The starting design was a 120-residue nanobody that lay with its CDR3 along a strand of the target, a coil-containing protein from an unclassified Caudoviricetes phage. All structures here are models, and every gain or loss of binding was computed rather than measured.

Target: MSKDYKITTNIPHFNLTRFSGGISKGVCLNITKYVSYYESHGLRLTYKEVLQLKESMINFLRNNKGSEEACYQLEKGFTLETKHVKTLITDLHIYLNDPIHK

Starting nanobody: EVQLAESGGGLVEPGGSLRLSCAASGRTAGLDPMGWGRQAPGKQRELVATIDIDGDTEYVDSVKGRFTISRDNAKNTVYLQMNSLKPEDTAVYYCNAILALSPRSFIDSWGQGTQVTVSS

Predicted starting complex, target first:
């Protein structure tokens, strides 16, 4: 199994882990959402994709002016409420500035 | 959706052997990797063995040399041969599979489990 390191998040049912992405991928981030004891949905993101995700979520907040009714769609069937988008932006900012990427 | 069905669990004495099977059905194209996890009483479920589509395996240290994972890609079936069983191997064993939905997104699926009890 690849080297895994769990990153703390306060988003219910979410887990963030980092791991080596092999020779050409560098350090990657898994974002998983617990759906049930038998199923989780996940994203596996490179550093560049995490940066793009963070920027997309910032634009979402700006365009929706903080509406709590809007939901951000990470992928089909993989959505976040606005309050959790703010939390994930913070978590990703910490991840992106981790010295491991240097 | 993928469904995972485990079989082969049971009661066995210490030092004994069991062979677990897991058949995948439904959306089974591109299951990679597949594996086995277990949940012992009072503990969190943990992966113990994985096998990718190319046949490369990984094991946790506590089962290395005793457990062997294998797969039959044509049948979408994964097996766990468990030898030299110890009481600490007592757990519900769950089949696991990763279904790729896109280059970056996936579903991590588990079966309903099969009980393995190692007791004299």
């Amino acid at each position: 199994m690849s080297k895994d390191y769990k990153i703390t998040t306060n988003i219910p049912h979410f887990n963030l882990t980092r791991f080596s992405g092999g020779i050409s991928k560098g350090v990657c981030l898994n974002i998983t959402k617990y759906v049930s004891y038998y199923e989780s949905h996940g994203l596996r993101l490179t550093y560049k994709e995490v940066l793009q995700l963070k920027e997309s979520m910032i634009n979402f907040l700006r365009n929706n002016k903080g509406s709590e009714e809007a939901c951000y769609q990470l992928e089909k069937g993989f959505t976040l409420e606005t309050k959790h988008v703010k939390t994930l932006i913070t978590d990703l900012h910490i991840y992106l500035n981790d010295p491991i990427h240097k | 959706e993928v469904q995972l069905a485990e079989s082969g669990g049971g009661l066995v004495e210490p030092g004994g052997s069991l062979r677990l099977s897991c058949a995948a059905s439904g959306r089974t194209a591109g299951l990679d990797p597949m594996g086995w996890g277990r949940q012992a009483p009072g503990k969190q479920r943990e992966l113990v063995a994985t096998i990718d589509i190319d046949g490369d395996t990984e094991y946790v240290d506590s089962v290395k040399g005793r457990f062997t994972i294998s797969r039959d890609n044509a049948k979408n079936t994964v097996y766990l041969q468990m030898n030299s069983l110890k009481p600490e191997d007592t757990a519900v064993y769950y089949c696991n599979a990763i279904l790729a939905l896109s280059p970056r997104s996936f579903i991590d699926s588990w079966g309903q489990g099969t009980q393995v009890t190692v007791s004299s």

Numbering is sequential along each chain, with no antibody scheme applied. Binder R104, F106, D108 and W110 paired backbone to backbone with target R44, G42, S40 and Y38, respectively. Binder F106 rested on target T32, G42, L43 and R44, and binder I107 on target E39 and H41. Framework residues Q39, R45 and Y94 gathered around target Y37, while E58 of CDR2 touched target M1. Each round altered the best design so far, the parent.

In round one, R104H+F106Y was predicted to compromise binding. Binder H104 exchanged the arginine's salt bridge with target E75 for a hydrogen bond to target E49. Binder Y106 kept the backbone pairing but no longer packed against target T32 or R44, and the framework's Y94 lost its hydrogen bond to target Y37. The added hydroxyl may have suited the site poorly, though either substitution could have been responsible.

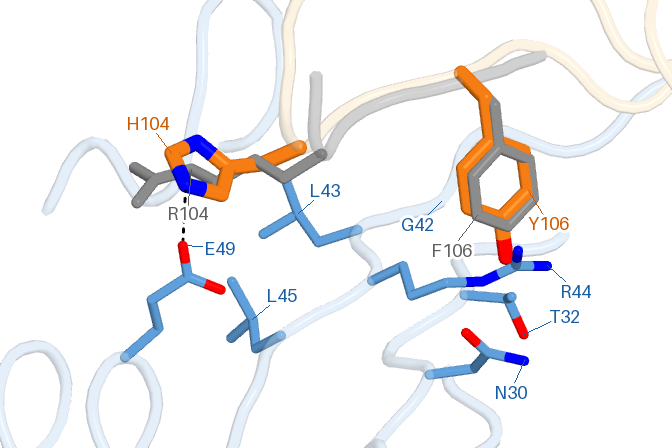
R104H+F106Y, with old side chains in gray, new ones in orange, and target residues including T32, R44 and E49 in blue. Throughout, dashed lines are the polar contacts of just the one model drawn; the description keeps to bonds found in a majority of the models.

Round two, F106H+S109W, was a large predicted setback. The variant could not be placed on the target with confidence, so there were no new contacts to interpret. A smaller, polar ring had replaced the well-packed phenylalanine, and a bulky indole had replaced a serine that only grazed target Y38.

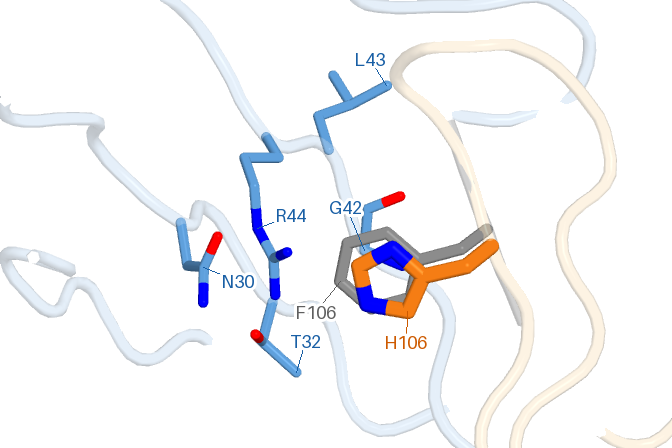
F106H beside target N30, T32, G42, L43 and R44.

Bearing T50S+S105T+I107F in round three, the binder was expected to bind much less strongly. Binder positions 50 and 105 kept their contacts, a glancing one with target M1 and packing against target E75. The clearest change was at binder 107, where phenylalanine still met target H41 but lost target E39. A flat ring may fit there less well than branched isoleucine.

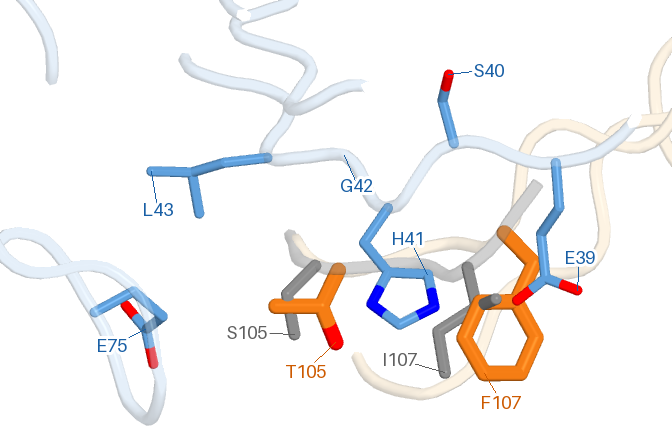
S105T and I107F near target E39, H41 and E75.

Round four altered CDR2 by D54N+E58D, and the modelled grip stayed about as it was. Binder 54 made no lasting contact as either residue. The shorter D58 still lay against target M1 and added a hydrogen bond to its backbone, without evident benefit.

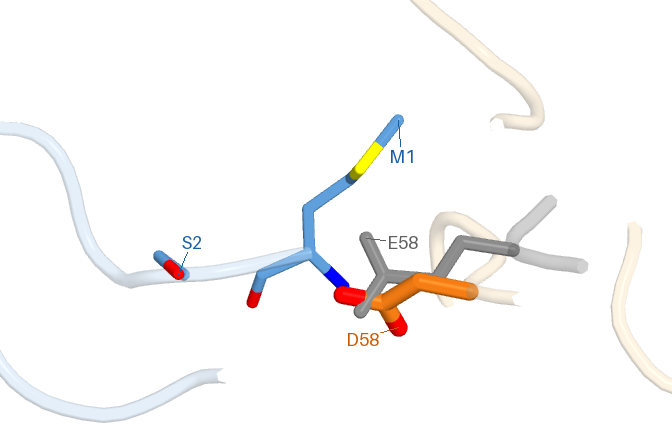
E58D beside target M1 and S2.

Carrying A100P+D108R in round five, the binder formed a weaker predicted interaction than the parent. Binder R108 held its backbone pairing with target S40 but stopped packing against it, and binder F106 slipped off target T32. Position 100 had no stable contact before or after, although proline might have constrained the loop.

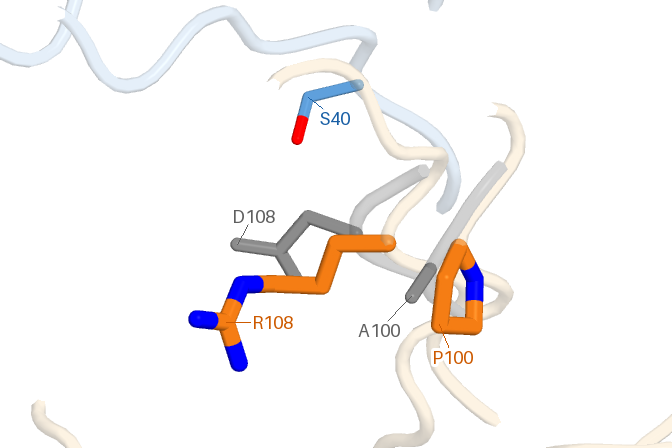
A100P and D108R, shown with target S40.

With R104M+F106S in round six, computed engagement fell sharply. Binder M104 gave up target L45 and the E75 salt bridge, settling against target E49. Binder S106 retained the backbone bond to target G42 but none of the ring's packing, and the whole pose shifted. Both backbone pairings survived, which suggested that they were not enough without side-chain support.

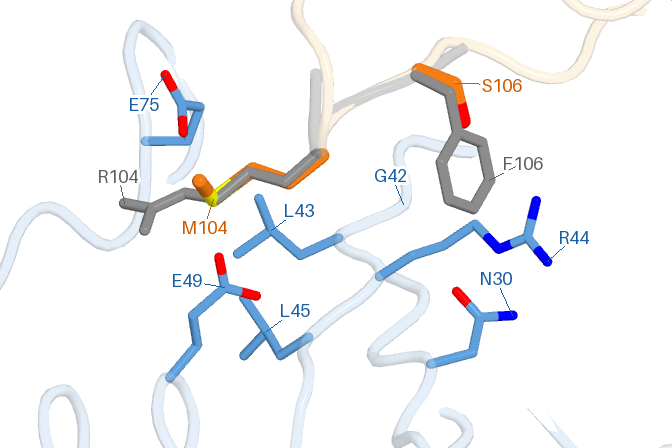
R104M+F106S near target G42, R44, L45, E49 and E75.

In round seven, E58D+R104T appeared neutral in the prediction. Binder D58 again bonded to the backbone of target M1. Binder T104 kept the pairing with target R44 and the packing on target L45, but had no salt bridge to target E75. That bridge therefore looked dispensable, shifting suspicion for the earlier losses toward position 106.

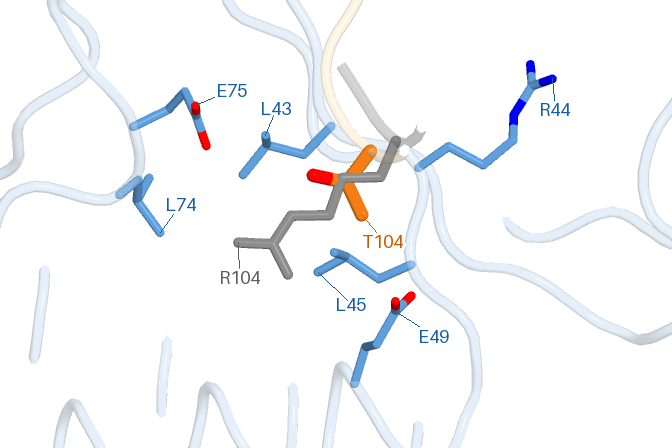
R104T among target R44, L45 and E75.

Round eight, F106V+D108Y, came out as a computed setback. Of the residues under the old ring, binder V106 packed only against target G42. Binder Y108 reached target T32 and hydrogen-bonded to target N30 and R44, while binder S105 lost target E75. The tyrosine's new contacts apparently could not make up for the missing phenylalanine.

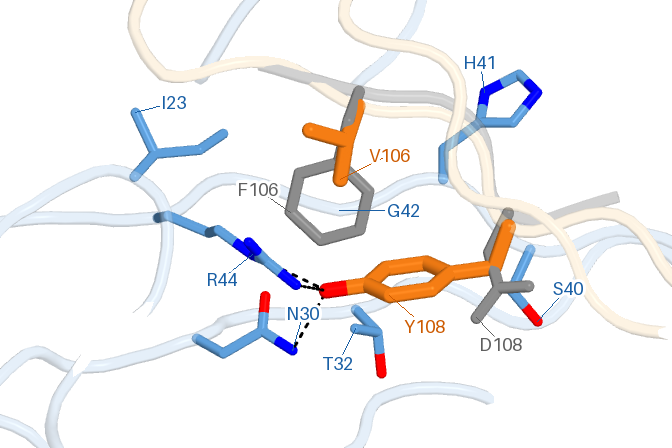
F106V+D108Y near target N30, T32, G42 and R44.

With R104K+S105Y in round nine, the binder was predicted to bind more strongly. Binder K104 lost the E75 salt bridge but packed against target L45 and E49. Where serine had touched only target E75, binder Y105 also covered target H41 and L43 and hydrogen-bonded to the histidine. A ring with a polar tip plausibly suited this mixed surface, though its share of the gain was not isolated. This variant became the parent.

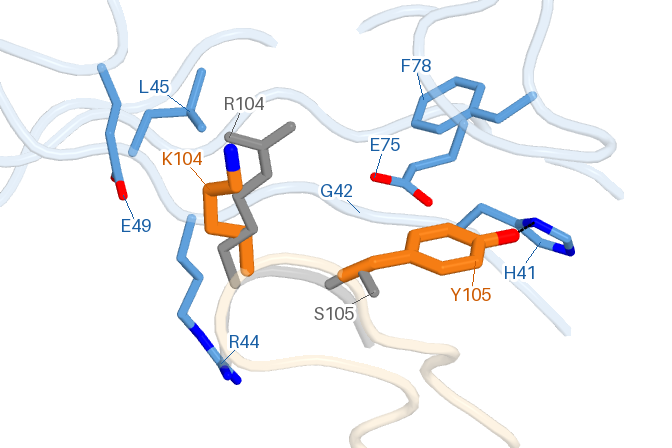
R104K+S105Y near target H41, L45, E49 and E75.

Round ten introduced Y105I+S109D, and the modelled grip loosened. Binder I105 kept only the contact with target E75, and the neighbouring K104 came away from target L45. Binder D109 also put a negative charge close to target E39, so lost packing and repulsion may both have contributed.

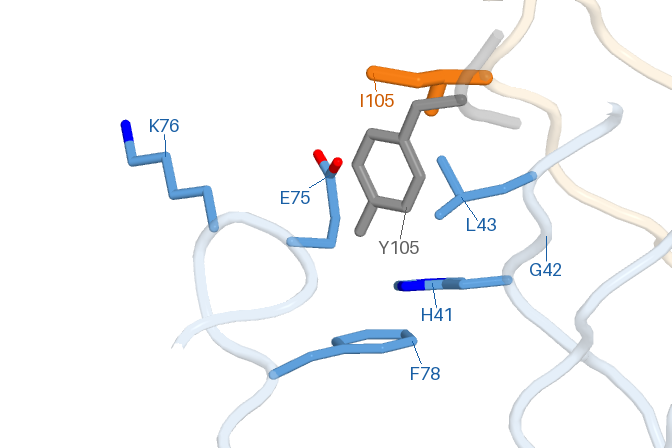
Y105I near target H41, L43 and E75.

In round eleven, Y105F+I107Y gave a far weaker predicted interaction than the parent's. Binder F105 lost the hydrogen bond to target H41 but packed more widely, adding target G42 and F78. Binder Y107 kept target H41 and lost target E39, just as phenylalanine had. The repeated pattern pointed to a poor fit for rings at 107, although the missing hydroxyl at 105 may also have mattered.

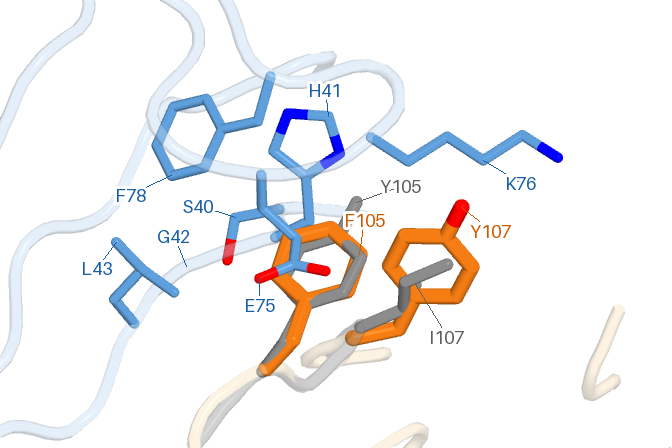
Y105F+I107Y near target H41, L43, E75 and F78.

Computed engagement intensified with D52T+E58D+I98D in round twelve. Binder I98 had made no lasting contact, whereas D98 formed a salt bridge with target R44. Binder D58 bonded to the backbone of target S2, where the parent's glutamate had bonded to that of M1, and position 52 remained without a stable partner. CDR1 joined in, with binder D32 bonding through its backbone to target R44 and binder P33 settling on target F19. Since E58D had featured in two neutral rounds, the new charge pair was the likeliest explanation. All three substitutions were carried forward.

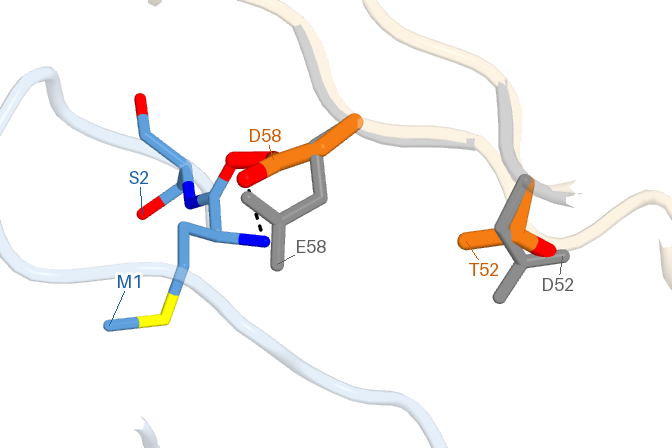
D52T and E58D with target M1 and S2, the old binder laid onto the new pose.

In round thirteen, D32F+K104R+D108R was predicted to weaken binding. Binder F32 lost the backbone bond to target R44, and binder R108 again stopped packing on target S40. Binder R104 formed a salt bridge with target E49 but left target L45. The pose shifted, bringing binder L47 and T50 onto target F19 in place of P33 and loosening the framework's hold on target Y37. That rearrangement may have been the cost, but it could not be traced to one substitution.

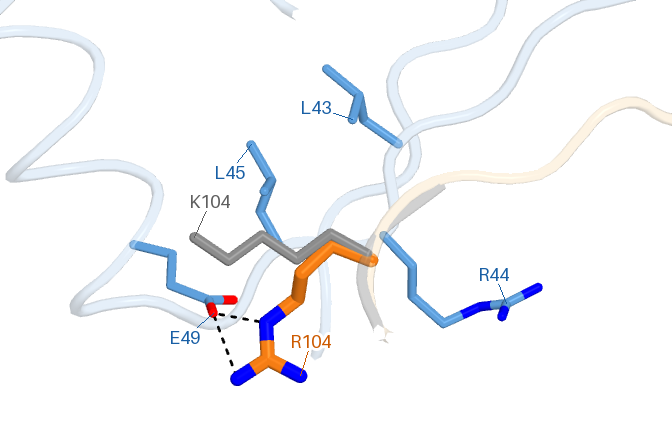
K104R beside target R44, L45 and E49.

Round fourteen, Y105S+D108R, was a neutral change by computation. Binder S105 gave up target H41 and L43, and binder R108 sat near the like charge of target R44. The bonds from binder D32 to target R44 and from binder D58 to target S2 also disappeared. The contacts did not explain why these losses were tolerated, and the result cautioned against treating Y105 as essential.

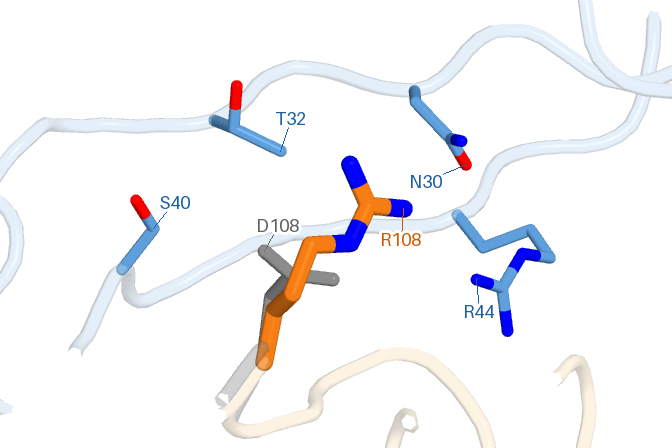
D108R near target S40 and R44.

Bearing A100D+K104R in round fifteen, the binder was expected to hold the target more tightly. Where alanine had made no stable contact, binder D100 formed salt bridges with target K25 and R44. Binder R104 kept its backbone pairing and its contact with target L45 but lost target E49, and binder D54 gained a hydrogen bond to the backbone of target I23. With little added at 104, the gain probably came from placing another carboxylate against this basic patch. The variant became the parent.

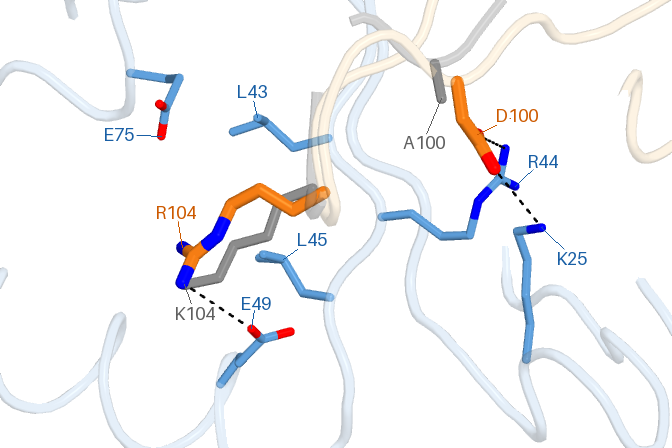
A100D+K104R near target K25, R44 and L45.

Round sixteen brought D54L+D58V+F106W, and the predicted grip loosened greatly. In the parent, binder D54 hydrogen-bonded to target I23 and S24, and binder D58 to the backbone of target S2 through D4. Leucine and valine, whose side chains cannot make such bonds, lost stable contact altogether. Binder W106 kept target G42 and R44 but lost target N30, T32 and L43, and the salt bridge from binder D32 to target K25 went too. Both the stripped polar contacts and the larger ring could have contributed.

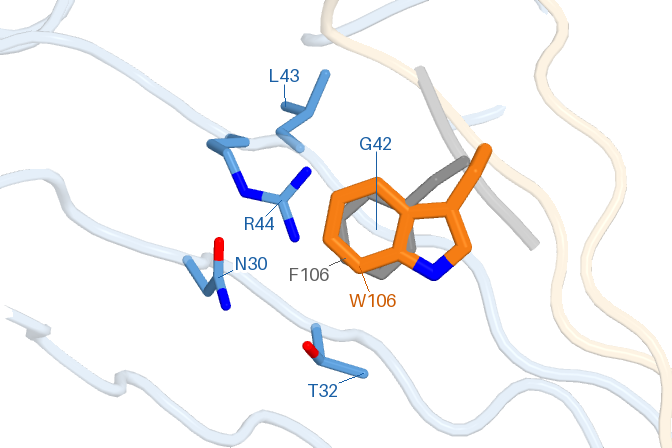
F106W near target N30, T32, G42, L43 and R44.

The best design overall was thus that of round fifteen, differing from the start by D52T+E58D+I98D+A100D+S105Y, with arginine restored at 104. It was predicted to bind far better than the starting nanobody, through a confidently modelled interface.

Final nanobody: EVQLAESGGGLVEPGGSLRLSCAASGRTAGLDPMGWGRQAPGKQRELVATITIDGDTDYVDSVKGRFTISRDNAKNTVYLQMNSLKPEDTAVYYCNADLDLSPRYFIDSWGQGTQVTVSS

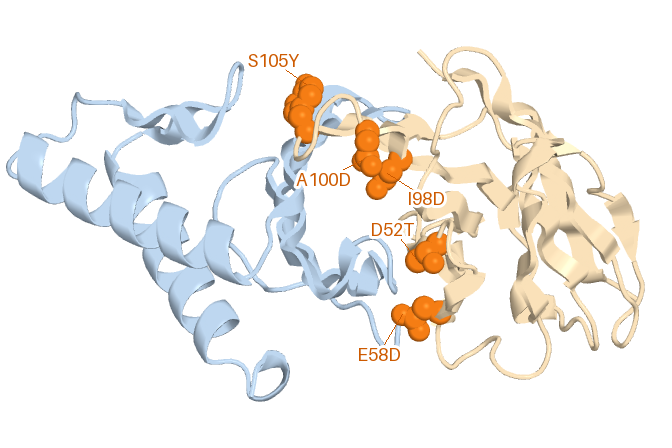
The final complex, with the target in pale blue, the binder in pale orange and side chains that differ from the start as orange spheres.

For this target, the predictions favor a binder that pairs its backbone at 104, 106, 108 and 110 with the target stretch from Y38 to R44, while framework Q39, R45 and Y94 hold target Y37. They favor phenylalanine at binder 106 and isoleucine at 107. Every variant that replaced either did worse, though always alongside other substitutions. Binder 104 accepted arginine, lysine or threonine, and tyrosine at 105 made useful-looking contacts with target H41 and L43 without proving indispensable.

The predictions also favor aspartates at binder 98 and 100, supported by D32, facing the basic patch of target K25 and R44. Short hydrogen-bonding side chains at binder 54 and 58 suit the target's I23–S24 loop and N-terminus. They argue against rings at 107, hydrophobic replacements at 32, 54 and 58, and, more tentatively, an acid at 109 beside target E39. Arginine at 108, near target R44, never featured in a predicted improvement.